# Fitting a minibinder to a surface of grease and charge

Covering a protein surface means pushing water off it. Oily side chains welcome this, while charged groups and exposed backbone need replacement partners. Our site on 2-C-methyl-D-erythritol 4-phosphate cytidylyltransferase, from Gammaproteobacteria, mixes all three across its strands, helices and loops.

The target sequence: MINGRQGGILAMPVKDTMKRAVSGEQSIAHTVERNELWHALTPQMFPLELLNDCMTRAIDEGVALTDEASALEHCGFHPLLVAGRSDNIKVTRPEDLALATFYLTQPFLPTNK

The starting 70-residue binder: MPDRFLLTFRGYNLLLEREDDDTFKLVEDSDSRFTFNPDGTLTFTRDDDYAVTFDMDKDAFRELMREVLS

Co-folded model of the target and the binder:
Amino acid sequence: MINGRQGGILAMPVKDTMKRAVSGEQSIAHTVERNELWHALTPQMFPLELLNDCMTRAIDEGVALTDEASALEHCGFHPLLVAGRSDNIKVTRPEDLALATFYLTQPFLPTNK
Amino acid sequence: MPDRFLLTFRGYNLLLEREDDDTFKLVEDSDSRFTFNPDGTLTFTRDDDYAVTFDMDKDAFRELMREVLS
């Protein structure tokens, strides 16, 4: 069932001990098993039509979405985890930094709002 | 085979459409493209006016692209 058509994210295995807090408190409820836990990193990439279908279905079913991957998860898909590092993208020419930042940080549609 | 992708990076979203194996056009700005180079770098171009090349961890990013686009 699983193939590259379900999207993917850069990710890194959790190495730290993870604790779950008592709800509403800053006290330990229990230690969370870190086997199979990953930090979600960027970049992430998803086939557009699949993502749109899953987001539409989740919205129609009244599910609050926290990110794009969660929409696919809600619909039974399993985007890939690709091992990487959080510092994967660098600009090589400093004088172009402002322009690169402008184009990379604009909303999906260029807007003045 | 999907031809359009949402690429997220640092909270920003870019809608891409594949033009060939290594070149992706921004759907909302048809003058802009990403090209994934053989050396693992990523080049952003806009028209003929300028290009910016990003030095990325090519193994991780290439692996992500390979898994997602296959």
């Amino acid at each position: 069932m699983i193939n590259g058509r379900q999207g993917g994210i850069l990710a890194m295995p959790v190495k730290d001990t993870m604790k779950r807090a008592v709800s509403g408190e800053q006290s330990i409820a229990h230690t969370v098993e870190r086997n199979e836990l990953w930090h979600a990193l960027t970049p992430q990439m998803f086939p557009l039509e699949l993502l749109n279908d899953c987001m539409t279905r989740a919205i129609d079913e009244g599910v609050a979405l926290t990110d794009e991957a969660s929409a696919l998860e809600h619909c039974g898909f399993h985007p890939l985890l690709v091992a990487g590092r959080s510092d994967n993208i660098k600009v090589t020419r400093p004088e172009d930094l402002a322009l690169a930042t402008f184009y990379l940080t604009q909303p999906f549609l260029p807007t003045n709002k | 085979m999907p031809d359009r992708f949402l690429l997220t990076f640092r909270g920003y979203n870019l809608l891409l459409e594949r033009e060939d194996d290594d070149t992706f056009k921004l759907v909302e700005d048809s003058d802009s493209r990403f090209t994934f180079n053989p050396d693992g770098t990523l080049t952003f171009t806009r028209d003929d006016d300028y290009a910016v090349t990003f030095d990325m961890d090519k193994d991780a990013f290439r692996e992500l692209m390979r898994e997602v686009l296959s």

Every structure here, and every verdict on binding, is computed rather than measured. Each mutant is built from and compared with the template, the best design so far. Swaps always refer to binder residues.

## 1. Met56Ile

Met56 lies in a loop of the starting design, which has no reliably modelled placement on the target. Does Met56Ile tighten binding?

No, predicted binding is essentially unchanged. The placement remains uncertain.

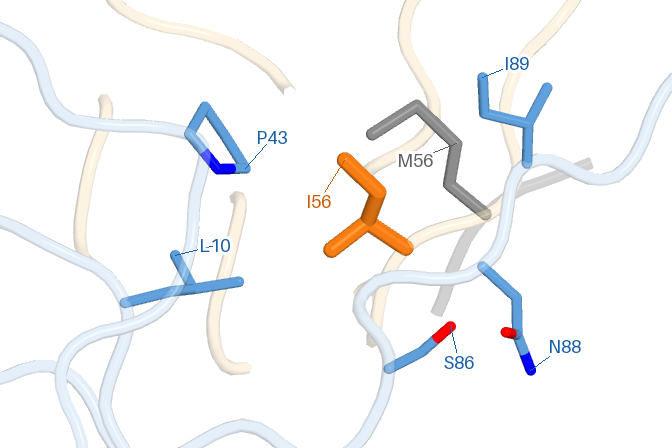
Met56Ile near target Pro43 and Ile89, with the old side chain gray, the new one orange and target residues blue. These views use one predicted model apiece and draw its polar contacts as dashes; the discussion ignores those that don't recur across predictions.

## 2. Asp55His

How does Asp55His, at the neighboring loop position and also without trustworthy contacts, compare?

It probably matches the template. Removing the negative charge leaves the docking unresolved.

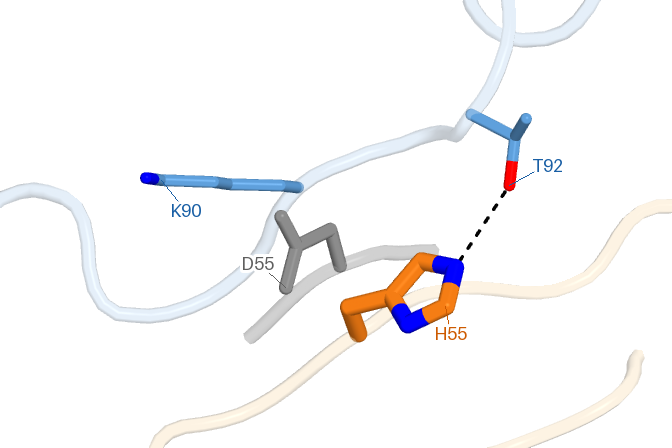
Asp55His near target Lys90 and Thr92.

## 3. Leu15Val

Leu15, in the second strand, has no known partner either. What impact does Leu15Val have?

Negligible, most likely. The smaller side chain brings no convincing binding mode.

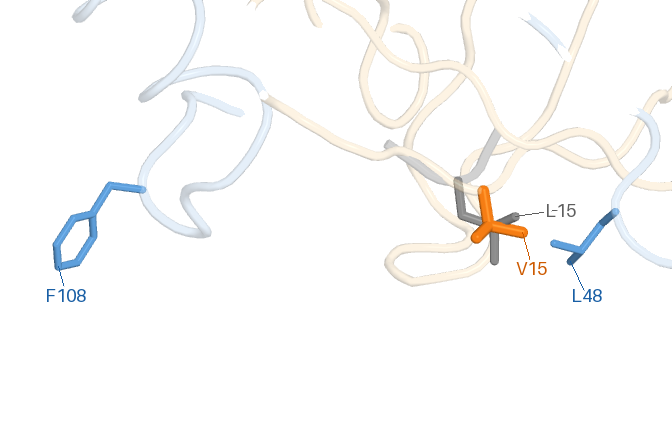
Leu15Val near target Leu48 and Phe108.

## 4. Thr8Ile

Thr8 sits in the first strand of the still unplaced binder. Is Thr8Ile beneficial, detrimental or neutral?

Beneficial, by prediction, and it becomes the template. Ile8 forms a backbone-to-backbone hydrogen bond with target Gln44 and packs against Gln44, Phe46 and Glu68. Isoleucine suits strands and is oilier than threonine, which may help the two proteins pair edge to edge.

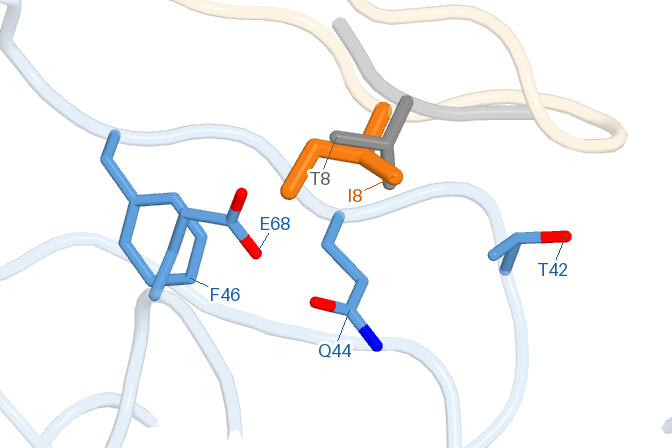
Thr8Ile beside target Gln44, Phe46 and Glu68.

## 5. Arg46Phe

Arg46, in the fifth strand, rests on target Tyr103. Does Arg46Phe bind more tightly?

No, computed binding holds about level. The ring reaches target Leu99 and Ala100 as well as Tyr103, but binder Phe54 and Phe61 lose packing, perhaps cancelling the gain.

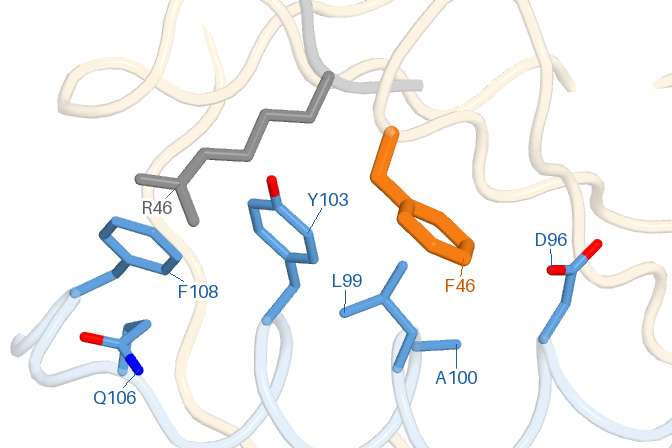
Arg46Phe beside target Leu99, Ala100 and Tyr103.

## 6. Glu28Asp

Loop residue Glu28 grazes target Leu109 and Pro110. How does Glu28Asp measure up?

It probably equals the template. Asp28 keeps the charge but has no lasting contact, and binder Ile8 leaves target Phe46. Those contacts appear dispensable.

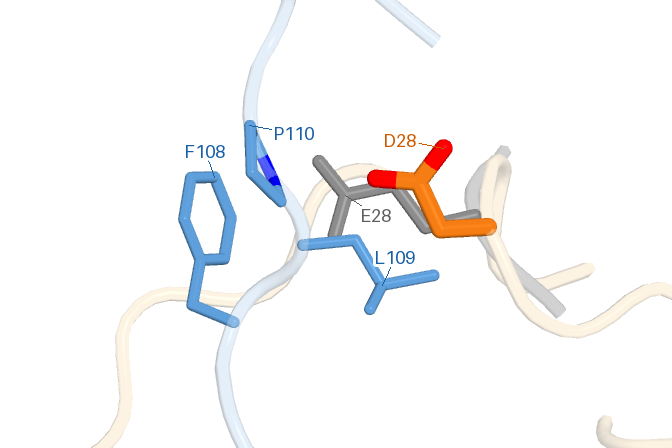
Glu28Asp near target Leu109 and Pro110.

## 7. Pro2Arg and Arg46Tyr

Pro2, in the opening loop, touches target Arg5 and Pro47, while Arg46 leans on Tyr103. What do Pro2Arg and Arg46Tyr do together?

Most likely very little. Arg2 finds no steady partner, and Tyr46 keeps the Tyr103 contact. Binder Phe44 gains target Ala100, while binder Phe54 loses Leu104.

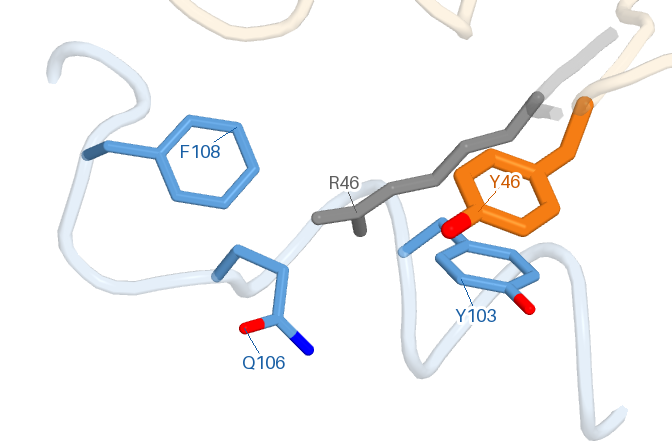
Arg46Tyr beside target Tyr103.

## 8. Asp55Trp

Asp55 now packs against target Lys90. Does Asp55Trp help, hurt or neither?

Neither, in the model. Trp55 keeps that packing and adds a backbone hydrogen bond to Lys90. Binder Tyr50 gains a bond to target Asp96, but binder Phe54 again loses Leu104. The large ring seems to offer no net advantage.

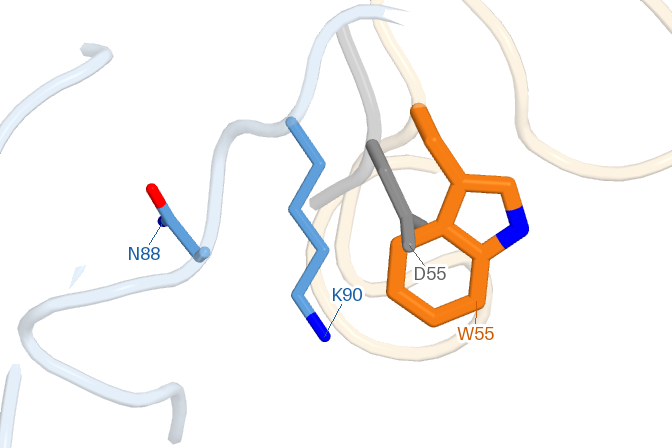
Asp55Trp beside target Asn88 and Lys90.

## 9. Leu14Tyr

Leu14, in the second strand, makes no consistent target contact. Does Leu14Tyr strengthen binding?

Yes, it is predicted to bind more tightly and becomes the template. Tyr14 reaches target Leu104 and Leu109, plausibly spanning a gap that leucine could not. Binder Asn13 also gains a hydrogen bond to target Glu68, and binder Phe36 meets Met45.

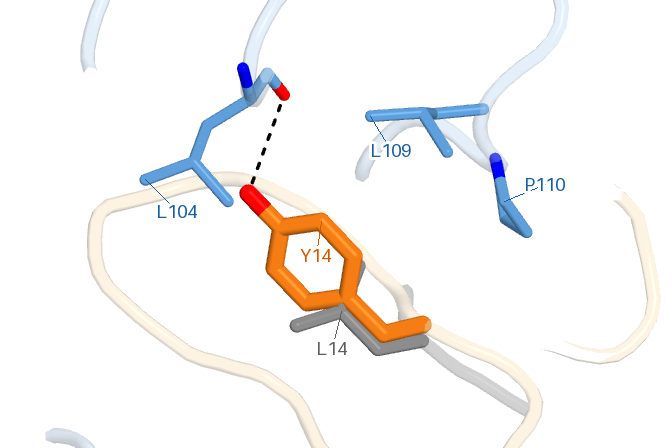
Leu14Tyr beside target Leu104 and Leu109.

## 10. Glu28Gln

Glu28 now brushes target Phe108 and Leu109. How does Glu28Gln fare?

It probably underperforms the template. Gln28 only skims Phe108. Since aspartate was tolerated earlier, the negative charge may matter, though the contacts do not show why.

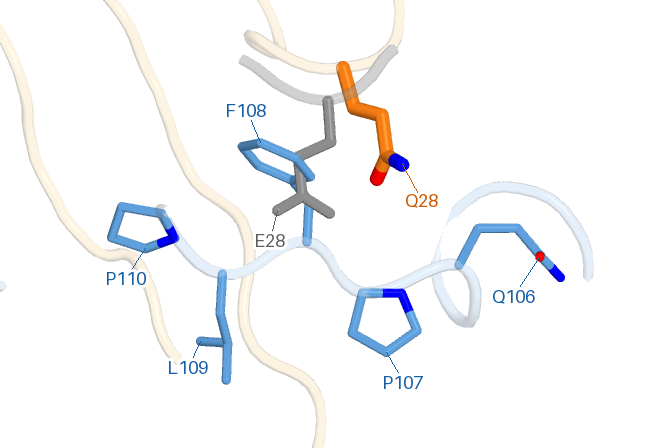
Glu28Gln near target Phe108 and Leu109.

## 11. Phe44Gln

Phe44, in the fifth strand, lies against target Tyr103 and Leu104. What is the effect of Phe44Gln?

Negative, most likely. Gln44 has no stable target contact, and binder Phe54, Asp57 and Ala60 also lose interactions. A polar amide seems a poor substitute for a ring on this oily helix face.

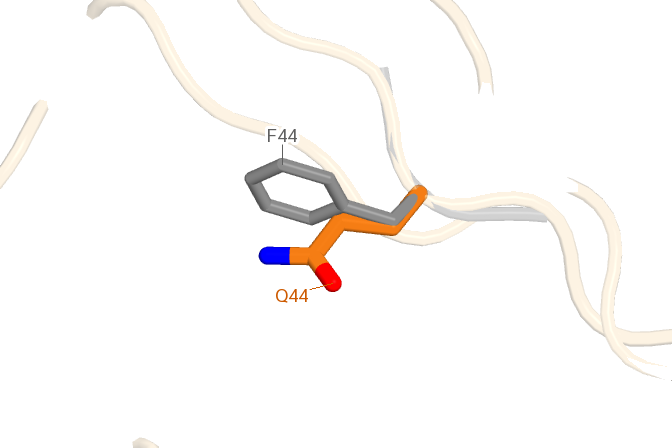
Phe44Gln, with the old binder overlaid on the new pose and no target residue near enough to draw.

## 12. Asp57Glu and Val68Phe

Loop residue Asp57 hydrogen-bonds to the backbone of target Arg85, and Val68, in the binder's helix, touches target Gly7 and Met45. Are Asp57Glu and Val68Phe together beneficial, detrimental or neutral?

Detrimental, the model predicts. Glu57 loses the bond. Phe68 adds target Pro47, but binder Ala60 and Leu64 come off target Leu10. Either the lost bond or a nudged helix could be responsible.

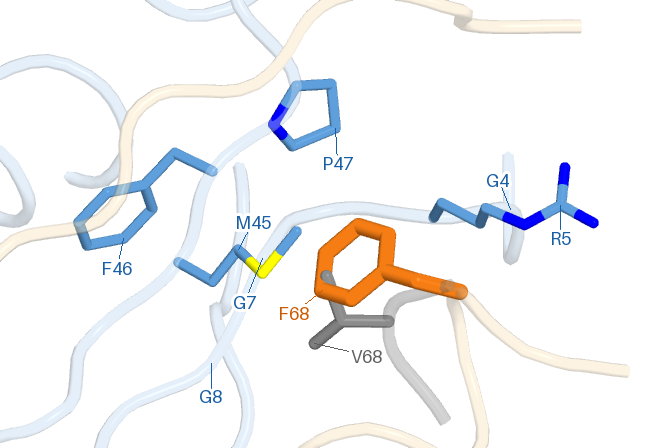
Val68Phe beside target Gly7, Met45 and Pro47.

## 13. Arg10Trp

Arg10, in the loop after the first strand, touches target Ile89 and makes a backbone hydrogen bond to Thr42. Does Arg10Trp bind more tightly?

Yes, predicted binding improves, making this the template. Trp10 gives up the bond but nestles among target Ile89, Leu97, Ala100, Thr101, Leu104 and Thr105. This largely nonpolar hollow probably suits a broad ring better than a charge.

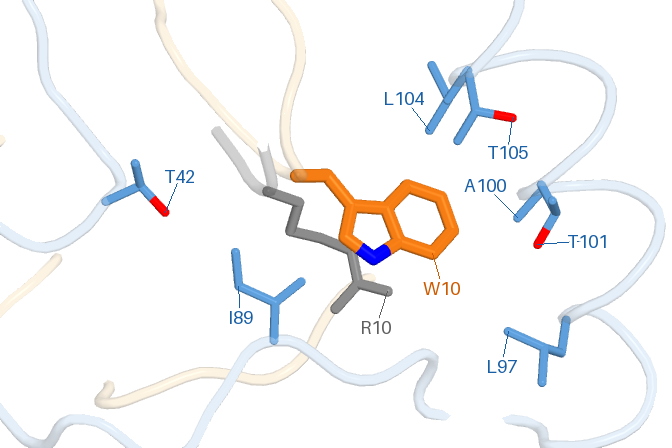
Arg10Trp among target Ile89, Leu97, Ala100, Thr101, Leu104 and Thr105.

## 14. Leu69Phe

Leu69, in the helix, packs against target Met45. How does Leu69Phe compare?

It probably falls short of the template. Phe69 touches the same methionine, so the contacts leave the decline unexplained.

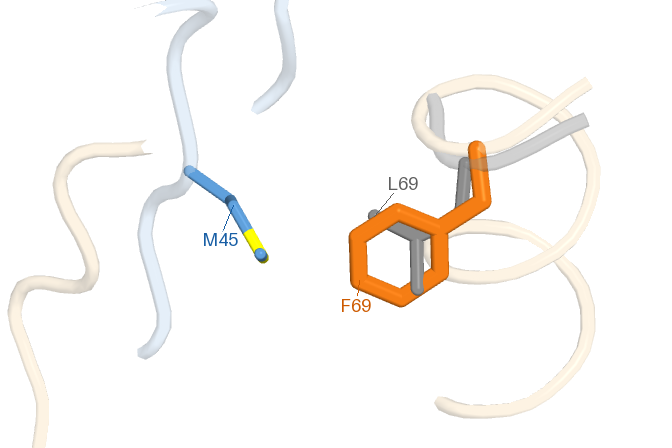
Leu69Phe beside target Met45.

## 15. Arg46Phe

Arg46 still rests on target Tyr103. What impact does Arg46Phe have in the current template?

Negligible, most likely. Phe46 keeps that contact, while binder Tyr50 loses a backbone hydrogen bond partner, target Ala100. Arginine and aromatic rings seem to serve equally here.

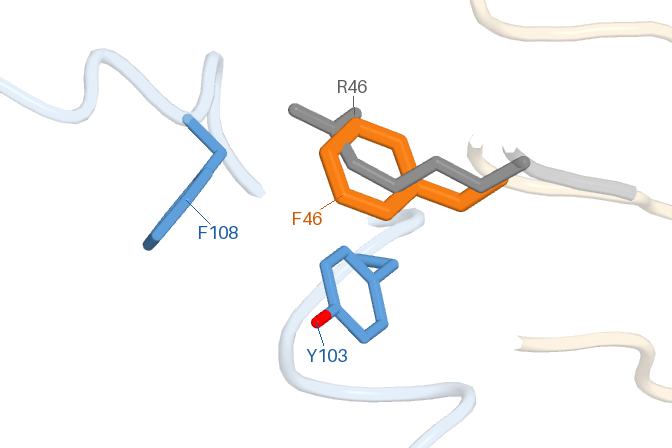
Arg46Phe near target Tyr103 and Phe108.

## 16. Phe9Asp

Phe9, in the first strand, packs against target Ile89. Is Phe9Asp a gain, a loss or neutral?

A large predicted loss. Asp9 touches target Pro43 and forms a salt bridge with Arg93, but the binder shifts. Its Trp10 loses target Leu97, and its Leu6 and Asn13 lose Glu68. The ion pair apparently cannot replace the ring's hydrophobic packing.

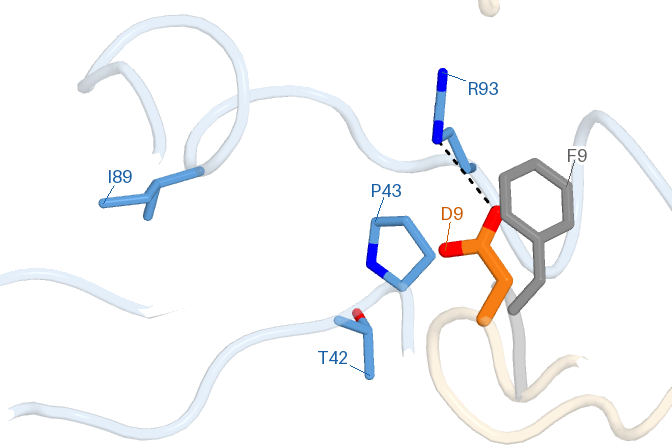
Phe9Asp near target Pro43, Ile89 and Arg93.

## 17. Asn13Arg and Tyr50Arg

Asn13, in the second strand, hydrogen-bonds to target Glu68. Loop residue Tyr50 packs against target Leu99 and Tyr103 and bonds to the backbone of Ala100. Do Asn13Arg and Tyr50Arg tighten binding?

Yes, by prediction, and the pair enters the template. Arg13 forms a salt bridge with Glu68. Arg50 forms one with target Asp96 and still touches Leu99, though it sits near the like-charged Arg93. Charge pairing plausibly helps, but neither swap can be credited alone.

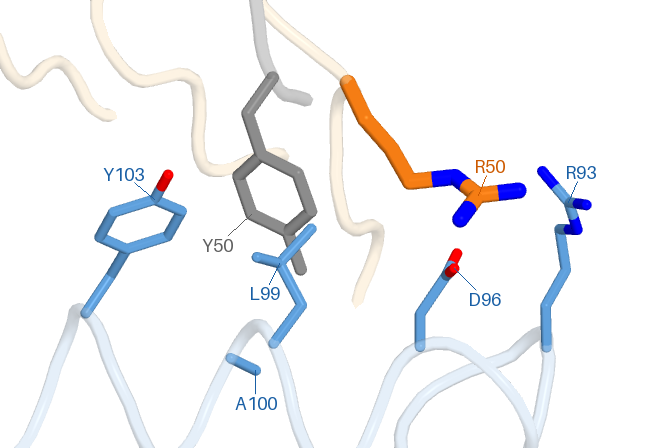
Tyr50Arg near target Arg93, Asp96 and Leu99.

## 18. Phe9Asp and Glu67Ala

Phe9 now touches target Pro43 and Ile89, and helix residue Glu67 touches target Leu80. How do Phe9Asp and Glu67Ala perform?

Probably far worse than the template. Ala67 keeps Leu80 and gains a backbone bond to target Arg5. Asp9 hardly reaches the target, and binder Trp10 and Tyr14 lose packing. Given its earlier result alone, Phe9Asp is the likely cause.

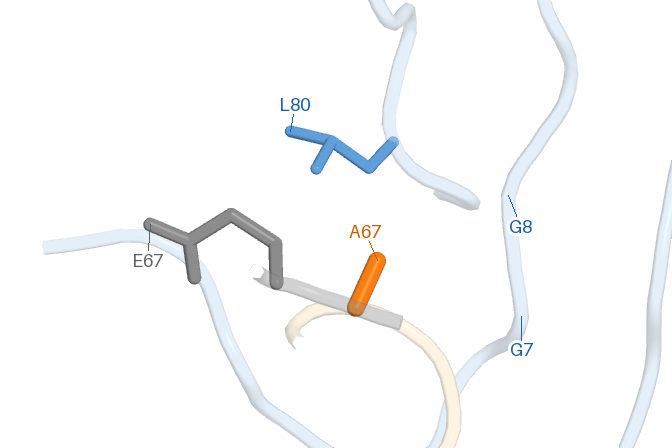
Glu67Ala near target Gly7, Gly8 and Leu80.

## 19. Phe9Asp and Ala60Glu

Phe9 holds those same contacts, and helix residue Ala60 touches target Leu10. What impact do Phe9Asp and Ala60Glu have?

Strongly negative, most likely. Glu60 reaches target Leu10 and Ile89, but Asp9 makes only glancing contact, the binder moves, and its Trp10 loses target Ala100 and Leu104. Phe9Asp could account for this, leaving Glu60's effect unknown.

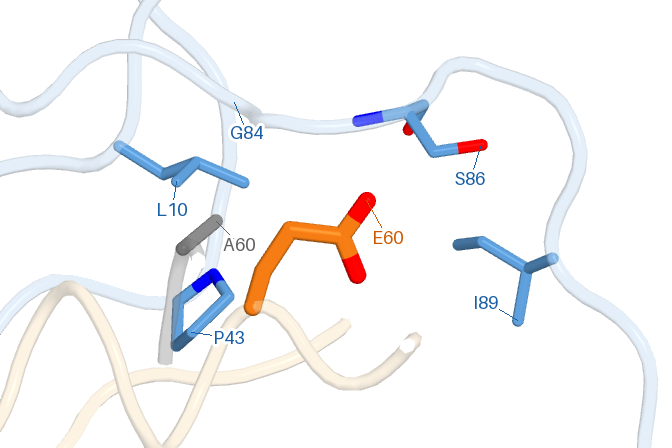
Ala60Glu near target Leu10 and Ile89, with the old binder overlaid on the new pose.

## What this target wants

The best design is mutant 17, carrying Thr8Ile, Arg10Trp, Asn13Arg, Leu14Tyr and Tyr50Arg. It is predicted to bind far better than the start, with a confidently modelled interface.

Its sequence: MPDRFLLIFWGYRYLLEREDDDTFKLVEDSDSRFTFNPDGTLTFTRDDDRAVTFDMDKDAFRELMREVLS

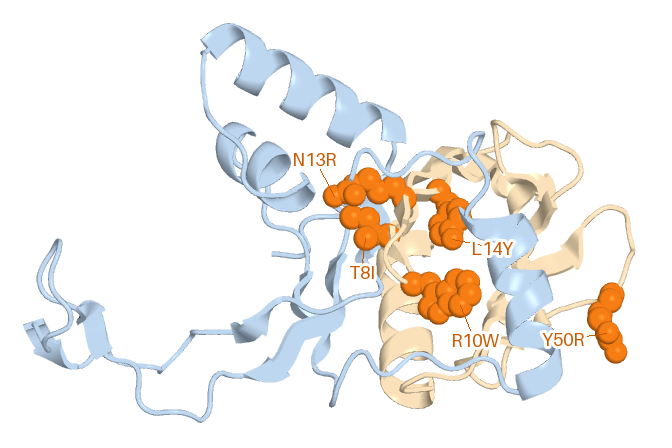
The final complex, with the target pale blue, the binder pale orange and side chains changed from the start as orange spheres.

The predictions favor a binder anchored by backbone pairing. Its first strand bonds to target Gln44, Phe46 and Leu48, with a strand-friendly hydrophobe at position 8, while binder Thr53 and Asp55 bond to target Thr92 and Lys90.

They also favor aromatic rings on the oily surface around target Ile89 and Leu104: phenylalanine at binder positions 9 and 44, tryptophan at 10 and tyrosine at 14. Arginines at 13 and 50, tested only together, complement target Glu68 and Asp96. Positions 46 and 55 appear tolerant.

Above all, the predictions argue against aspartate at binder position 9, even when it finds a salt bridge. They also disfavor glutamine at 28 or 44, phenylalanine at 69, and the combination of Glu57 with Phe68.